A binder for this site had to cover exposed leucines and a tyrosine while accommodating the acidic and basic side chains right beside them. That mixed, mostly helical surface belonged to a histidine kinase/HSP90-like ATPase domain-containing protein, and the binder was a 65-residue miniprotein. All structures and binding outcomes here were predicted by a model rather than measured.

The target sequence: MSTARQTRPADGTGVRSAAGARAHAEATVRARWDSEGRTPHQQDMIDLSLVVSELVTNAILHGGGLAGFEVRTTGEGVRISVHDHSDVIPEAAGGTGELPAVHRGSGYGWPLVIRLARDIDVRRRPGGGKTVSVLVPLRDAPA

The starting binder: GMEEIVEEVMKELEKDFIFTDRMKRVYKNIGRHLLRRNDGNEKHLLGFMRSVVIIMSEEFAGDLQ

Predicted structure:
Amino acid sequence: MSTARQTRPADGTGVRSAAGARAHAEATVRARWDSEGRTPHQQDMIDLSLVVSELVTNAILHGGGLAGFEVRTTGEGVRISVHDHSDVIPEAAGGTGELPAVHRGSGYGWPLVIRLARDIDVRRRPGGGKTVSVLVPLRDAPA
Amino acid sequence: GMEEIVEEVMKELEKDFIFTDRMKRVYKNIGRHLLRRNDGNEKHLLGFMRSVVIIMSEEFAGDLQ
Repeated sequence: MSTARQTRPADGTGVRSAAGARAHAEATVRARWDSEGRTPHQQDMIDLSLVVSELVTNAILHGGGLAGFEVRTTGEGVRISVHDHSDVIPEAAGGTGELPAVHRGSGYGWPLVIRLARDIDVRRRPGGGKTVSVLVPLRDAPA
Repeated sequence: GMEEIVEEVMKELEKDFIFTDRMKRVYKNIGRHLLRRNDGNEKHLLGFMRSVVIIMSEEFAGDLQ
């Protein structure tokens, strides 16, 4: 009987750090895969951890704080949404995954996200701040 | 080849960070993974790995969680 939670808005309660976000995302993915008799590919879990860490760290250090963190499993992997308090939209976010030319001279974080995730979406929130949402593809582990 | 590149990157990172043997294994695995994602192009690997260490490290200070 797998009558686990039907709809799961990502639960950001208690997530206040990159480490907490990684743990929450990993637990969410592993619980969902386990409930379906599946195991996520280890290398894709590395991608997930890196993407989550970068997005959450960006929100905390440059986005005015972490306003929310959501994890939603999908058929192709997991969608991560990070809400913060800054209305500033990174110019690279509108691109096709190319390295930013202009703003991120000191950091390799956004380029990391672009290489490891897909379907990157950045939108301003109605009440202020923004949401960065990405899809991290997750394959099943080899048999 | 790839292992030599990753080892050299780790040596550079050790100038600024202290790693346990377990952390070294983890970061080397990440380094190999990222290098493969760049078709063996090592040009930016140190930059990526420095960012990775900062965002993942227990030494990323306030995170100890």

Each mutant was compared with its parent, the best design up to that point, and every swap was made in the binder.

With Asp63 changed to Ser, the binder was predicted to hold the target about as strongly. Near the end of binder helix 3, the aspartate had rested against target Ala19, whereas the serine hydrogen-bonded to target Arg22. It looked like an even trade, and the starting design remained the parent.

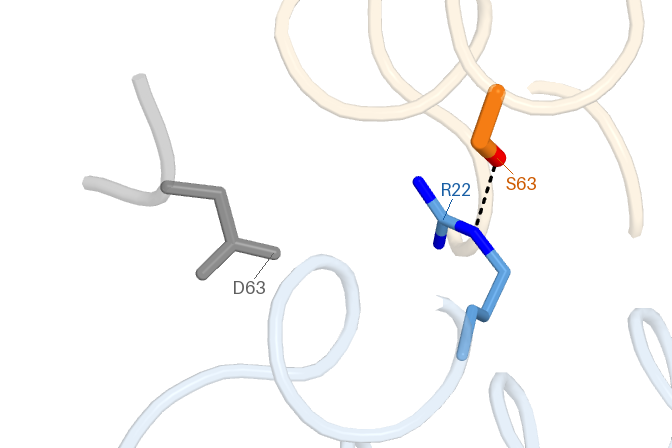
Asp63 to Ser beside target Arg22, with the old binder laid onto the new pose, the old side chain gray, the new one orange and the target's residues blue. Each close-up shows one of several predicted models, with close polar atoms joined by dashes; a bond that most other predictions lack is treated as absent in the text.

Next came Ile55 to Ser, and predicted affinity improved greatly. The isoleucine, also in helix 3, had pressed a hydrocarbon against three polar target residues, Ser53, Glu54 and Thr57. Serine kept those contacts and hydrogen-bonded to Glu54, as binder Ser51 now did too. Giving that carboxylate polar partners probably lowered the cost of shielding it from water. This mutant became the parent.

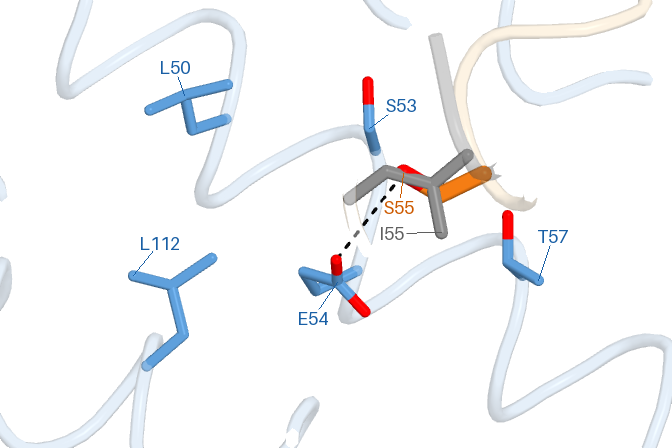
Ile55 to Ser, with target Ser53, Glu54 and Thr57.

Arg37 to Tyr amounted to a large downgrade in modelled binding. From the loop after helix 2, the arginine had formed a salt bridge with target Asp47, touched target Leu116 and hydrogen-bonded to the backbone of target Arg115. The mutant could not be placed reliably, so I could only infer that a rigid, neutral ring was a poor substitute for a long, flexible donor. Arginine stayed.

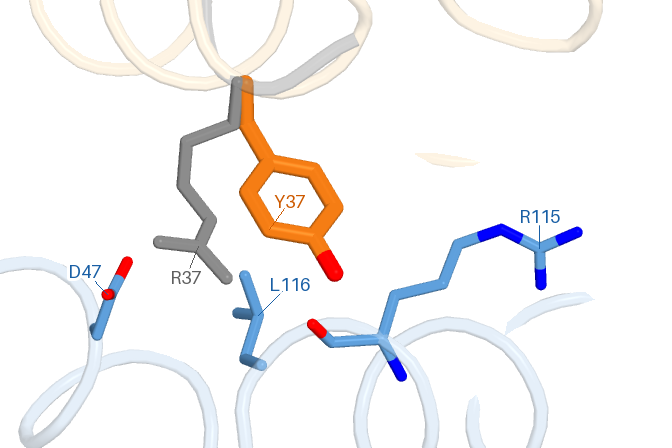
Arg37 to Tyr, laid onto the parent's pose, with target Asp47, Arg115 and Leu116.

When the swap was Phe48 to Ser, the binder was expected to bind far less strongly. The phenyl ring had reached from helix 3 into a patch formed by target Tyr108, Pro111, Leu112 and Arg115. No trustworthy pose emerged for the mutant, presumably because a small polar side chain left that largely nonpolar surface uncovered. The parent stood.

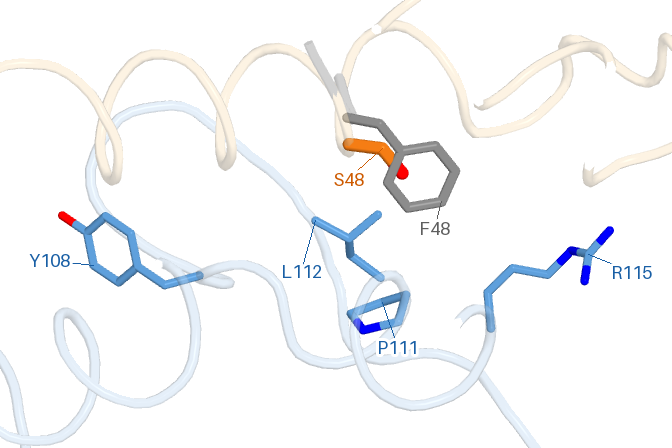
Phe48 to Ser, with target Tyr108, Pro111, Leu112 and Arg115.

For Met56 to Tyr, computed affinity improved. In the parent, this helix 3 methionine touched only Arg22 on the target. Tyrosine kept that contact, reached target Leu50 and Ser53, and hydrogen-bonded to target Ser49, while binder Ser55 gained hydrogen bonds to target Ser53. A broad ring with a polar tip seemed well suited to such mixed surroundings, and the swap was carried forward.

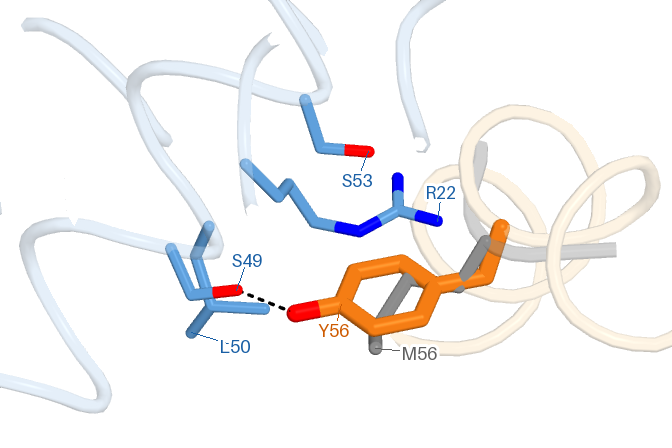
Met56 to Tyr, with target Arg22, Ser49, Leu50 and Ser53.

Together, His44 to Glu and Gly47 to Met were a steep downgrade in predicted binding. Early in helix 3, the histidine had touched target Leu99 and hydrogen-bonded to target Tyr108. Glutamate paired with target Arg115 instead, and methionine merely grazed target Pro111, much as glycine had grazed Tyr108. Binder Phe48 also lost contact with target Leu99 and Tyr108. The new salt bridge apparently could not repay the lost packing, though neither swap could be blamed alone. Both were dropped.

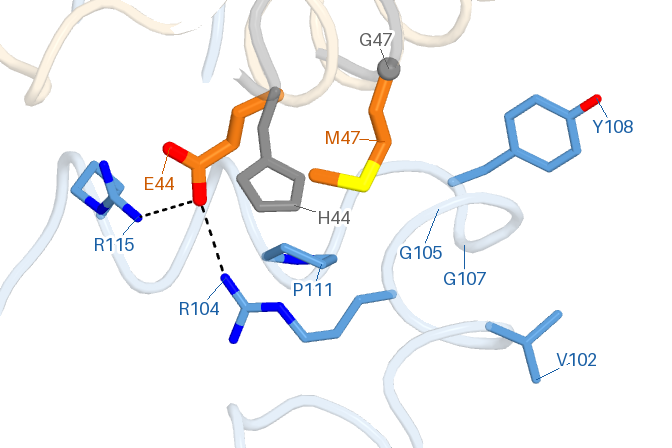
His44 to Glu and Gly47 to Met, with target Tyr108, Pro111 and Arg115.

With Gly40 changed to Ile and Glu58 to Leu, the binder was predicted to bind more strongly. The loop glycine had lacked a steady partner, but isoleucine lay against target Arg115, which also gained contacts from binder Arg37 and Asp39. Position 58, in helix 3, went from brushing target Ser17 to brushing target Thr57. Salt bridges from binder Arg37 to target Asp47 and from binder Glu59 to target Arg22 disappeared. Closer loop packing may have outweighed those losses, but the swaps were not tested separately. Both entered the parent.

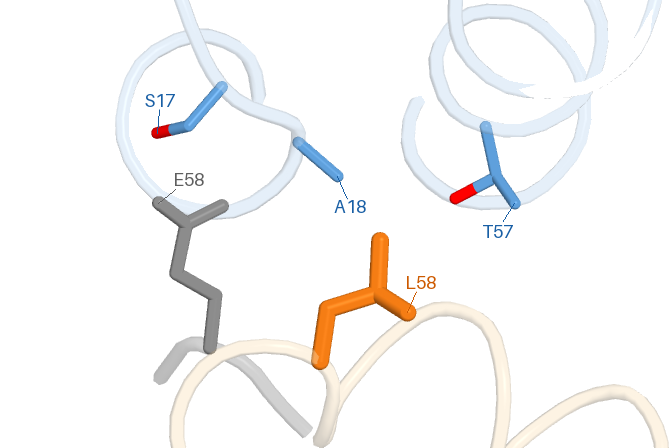
Glu58 to Leu, with target Ser17, Ala18 and Thr57.

Ile30 to Met followed, and modelled affinity worsened. Either side chain reached target Leu50 from helix 2, and the only contact lost was a distant one, between binder Arg37 and target Arg115. The local contacts did not explain the decline. Isoleucine was retained.

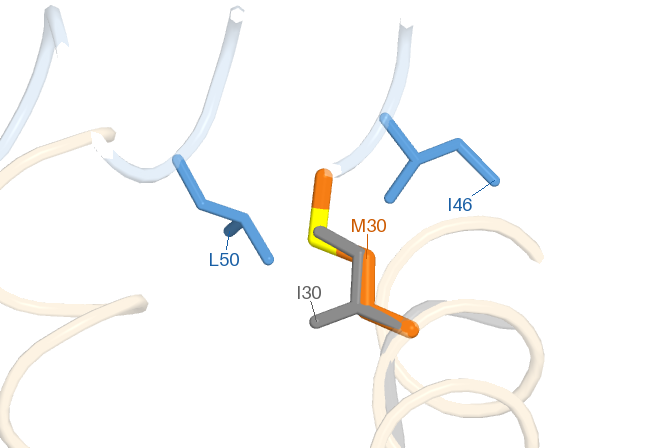
Ile30 to Met, with target Ile46 and Leu50.

His33 to Leu was a major setback for computed binding. Leucine still lay against target Gln43 and Ile46, but could not reproduce the hydrogen bonds that this helix 2 histidine had made to target Gln43 and Asp47. Binder Tyr56 also lost its bond to target Ser49. The position seemed to need polar atoms as well as bulk, and histidine stayed.

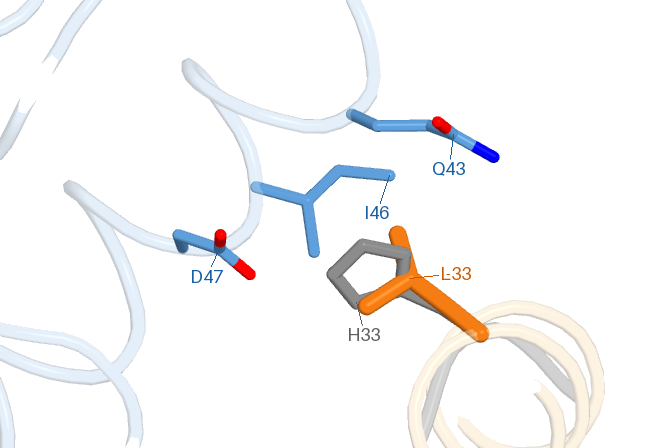
His33 to Leu, with target Gln43, Ile46 and Asp47.

Changing Leu58 to Asp gave a binder expected to hold on more tightly. Where leucine had only skimmed target Thr57, aspartate hydrogen-bonded to the backbone of target Ala18 and Ala19 and formed a salt bridge with target Arg22. Those alanines began a helix, where free backbone amides typically welcome a carboxylate. The earlier glutamate had made no such bonds, so side-chain length probably mattered along with charge. This became the parent.

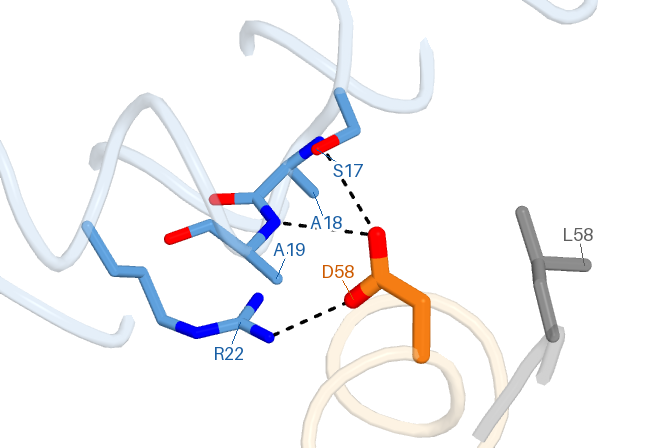
Leu58 to Asp, the old binder laid onto the new pose, with target Ser17, Ala18, Ala19 and Arg22.

Phe48 to Tyr was essentially neutral for predicted binding. The ring touched the same target residues, Leu99, Tyr108, Pro111, Leu112 and Arg115, and added a hydrogen bond to Arg115. Elsewhere, binder Arg37 traded packing against target Arg115 for its old salt bridge, and binder Leu34 lost target Leu112. The shared aromatic ring appeared to be what counted. The parent kept phenylalanine.

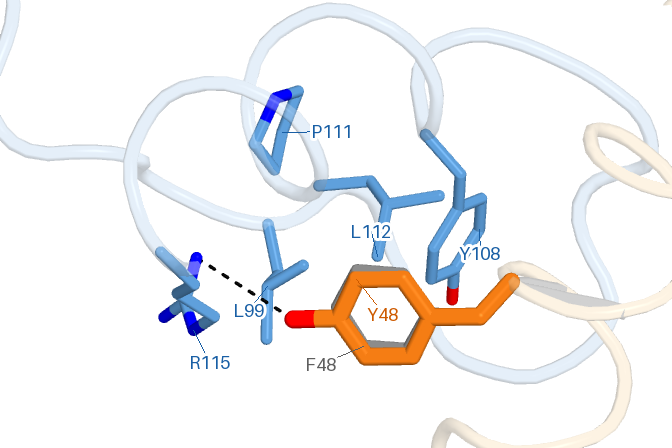
Phe48 to Tyr, with target Leu99, Tyr108, Pro111, Leu112 and Arg115.

After Asp39 to Glu, computed affinity fell. This loop position kept its backbone hydrogen bond and packing with target Arg115, but binder Arg37 and Ile40 stopped packing there, and binder Leu34 left target Leu112. The extra methylene may have unsettled the loop, even though the salt bridge to target Asp47 returned. The swap was discarded.

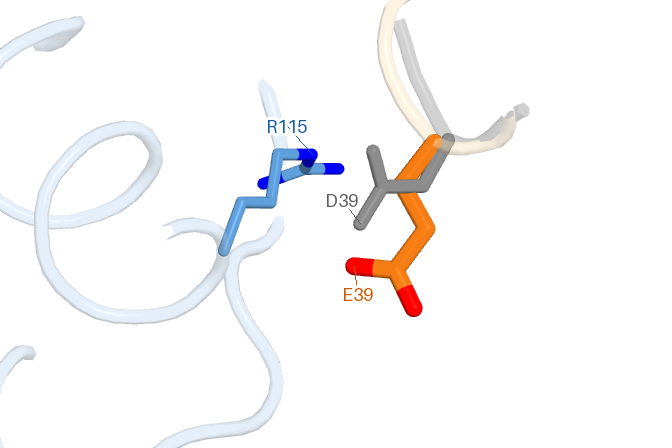
Asp39 to Glu, with target Arg115.

Pairing Ser51 to Tyr with Tyr56 to Arg made for a large downgrade in modelled binding. The new tyrosine lay against target Glu54, Tyr108 and Gly109 but lacked serine's hydrogen bond to Glu54. The new arginine hydrogen-bonded to target Ser49, yet brought its positive charge close to target Arg22. The lost bond, the repulsion or both could have been responsible, and neither swap was kept.

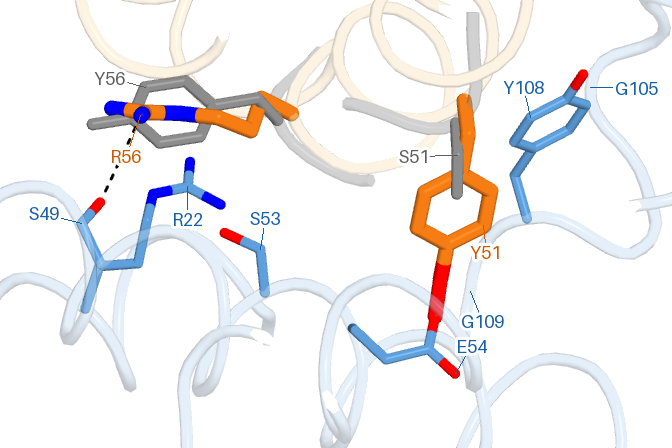
Ser51 to Tyr and Tyr56 to Arg, with target Arg22, Ser49, Glu54, Tyr108 and Gly109.

With Leu34 swapped to Tyr, the binder was predicted to bind much more weakly. The helix 2 leucine had touched target Leu112, and tyrosine reached target Leu50 as well. However, binder Arg37 and Ile40 lost their packing against target Arg115, and binder Tyr56 came away from target Ser49, suggesting that the larger ring crowded the interface. Leucine remained.

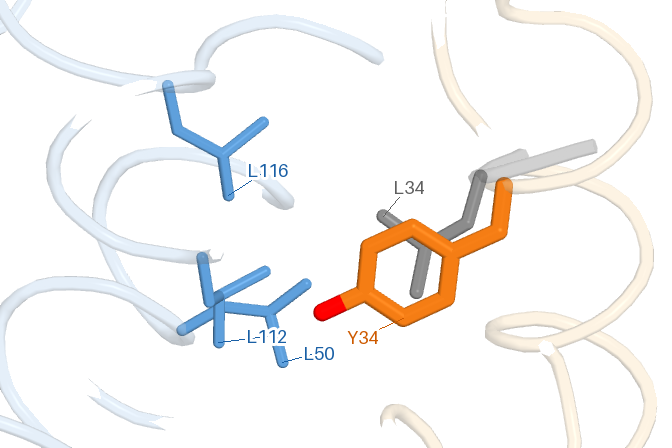
Leu34 to Tyr, with target Leu50, Leu112 and Leu116.

Then came Phe48 to Ile, and predicted affinity declined. Isoleucine still touched target Leu99, Tyr108 and Leu112 but missed Pro111 and Arg115, and binder His44 lost its hold on target Tyr108. A branched hydrocarbon seemed to replace the ring only in part. The parent was unchanged.

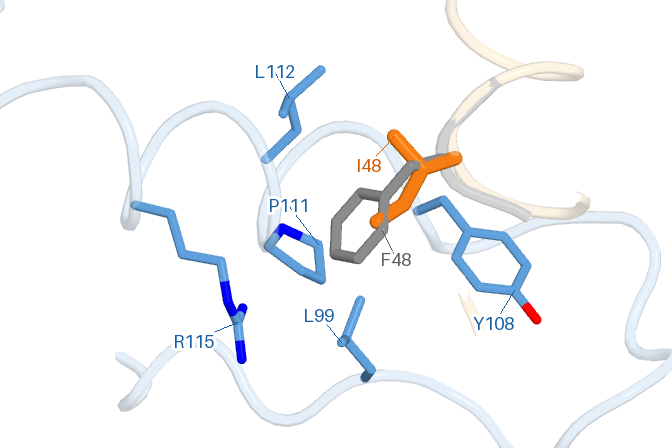
Phe48 to Ile, with target Leu99, Tyr108, Pro111, Leu112 and Arg115.

Arg36 to Glu combined with Val52 to Gly was a severe downgrade in computed binding. The helix 2 arginine had scarcely reached target Gln43, while the helix 3 valine had covered target Leu50. The mutant had no dependable pose. Glycine could have removed packing and loosened the helix, but an effect of the charge reversal could not be excluded. Both swaps were set aside.

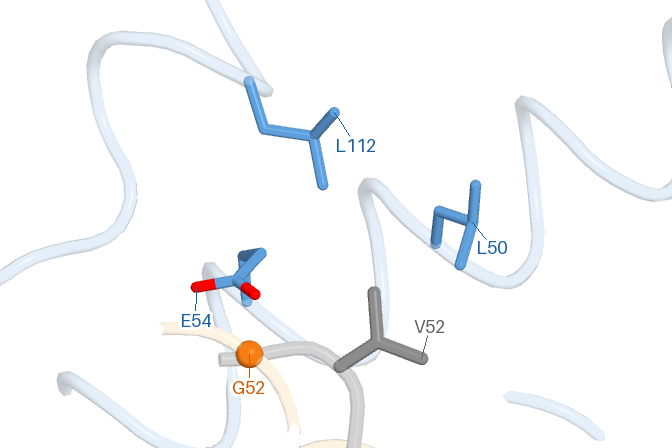
Val52 to Gly, with target Leu50, Glu54 and Leu112.

With Arg50 changed to Asn, the binder was expected to bind about as well as before. Both residues touched target Gly105 from helix 3, so that loop contact apparently needed neither arginine's length nor its charge. The parent was retained.

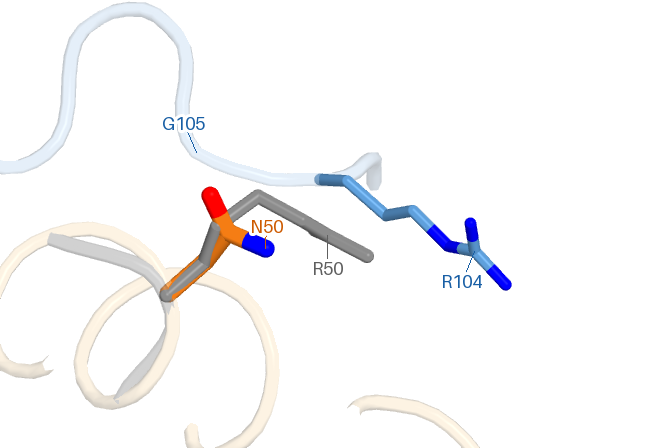
Arg50 to Asn, with target Arg104 and Gly105.

The best design overall therefore carried Gly40 to Ile, Ile55 to Ser, Met56 to Tyr and Glu58 to Asp, the last by way of leucine. Its predicted binding was far better than that of the start, and its interface was modelled with confidence.

Its sequence: GMEEIVEEVMKELEKDFIFTDRMKRVYKNIGRHLLRRNDINEKHLLGFMRSVVISYSDEFAGDLQ

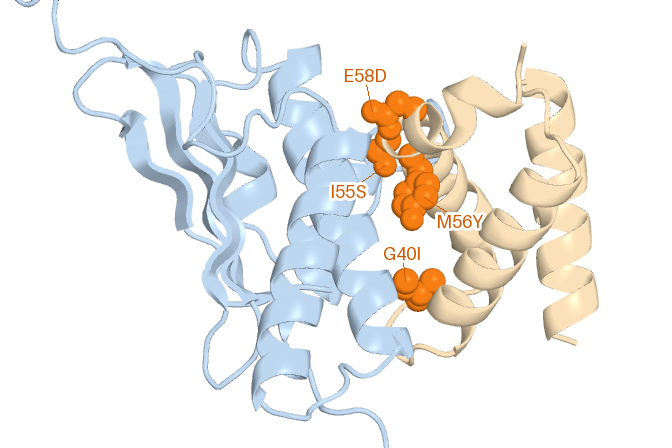
The whole final complex, with the target pale blue, the binder pale orange and the side chains that differ from the start as orange spheres.

Taken together, the predictions favored a closely fitted nonpolar center: an aromatic ring at binder position 48 against the patch around target Tyr108, leucine at 34 against target Leu112, and isoleucine at 30 over target Leu50. Around it they favored specific polar partners, with histidine at 33 for target Gln43 and Asp47, serine at 55 for target Glu54, tyrosine at 56 between target Arg22 and Leu50, and aspartate at 58 for the helix beginning at target Ala18. The binder's loop fared best with Arg37, Asp39 and Ile40 gathered around target Arg115. Support for binder Ile40, His44, Ser51 and Val52 came only from their contacts and from paired swaps, while positions 50 and 63 tolerated the changes tried.

The predictions went against hydrocarbons at binder positions 33 and 55, losing the ring at 48, tyrosine at 34 or 37, a longer acid at 39 and, less certainly, a positive charge beside target Arg22. Nor did they reward an added salt bridge when packing was lost around it.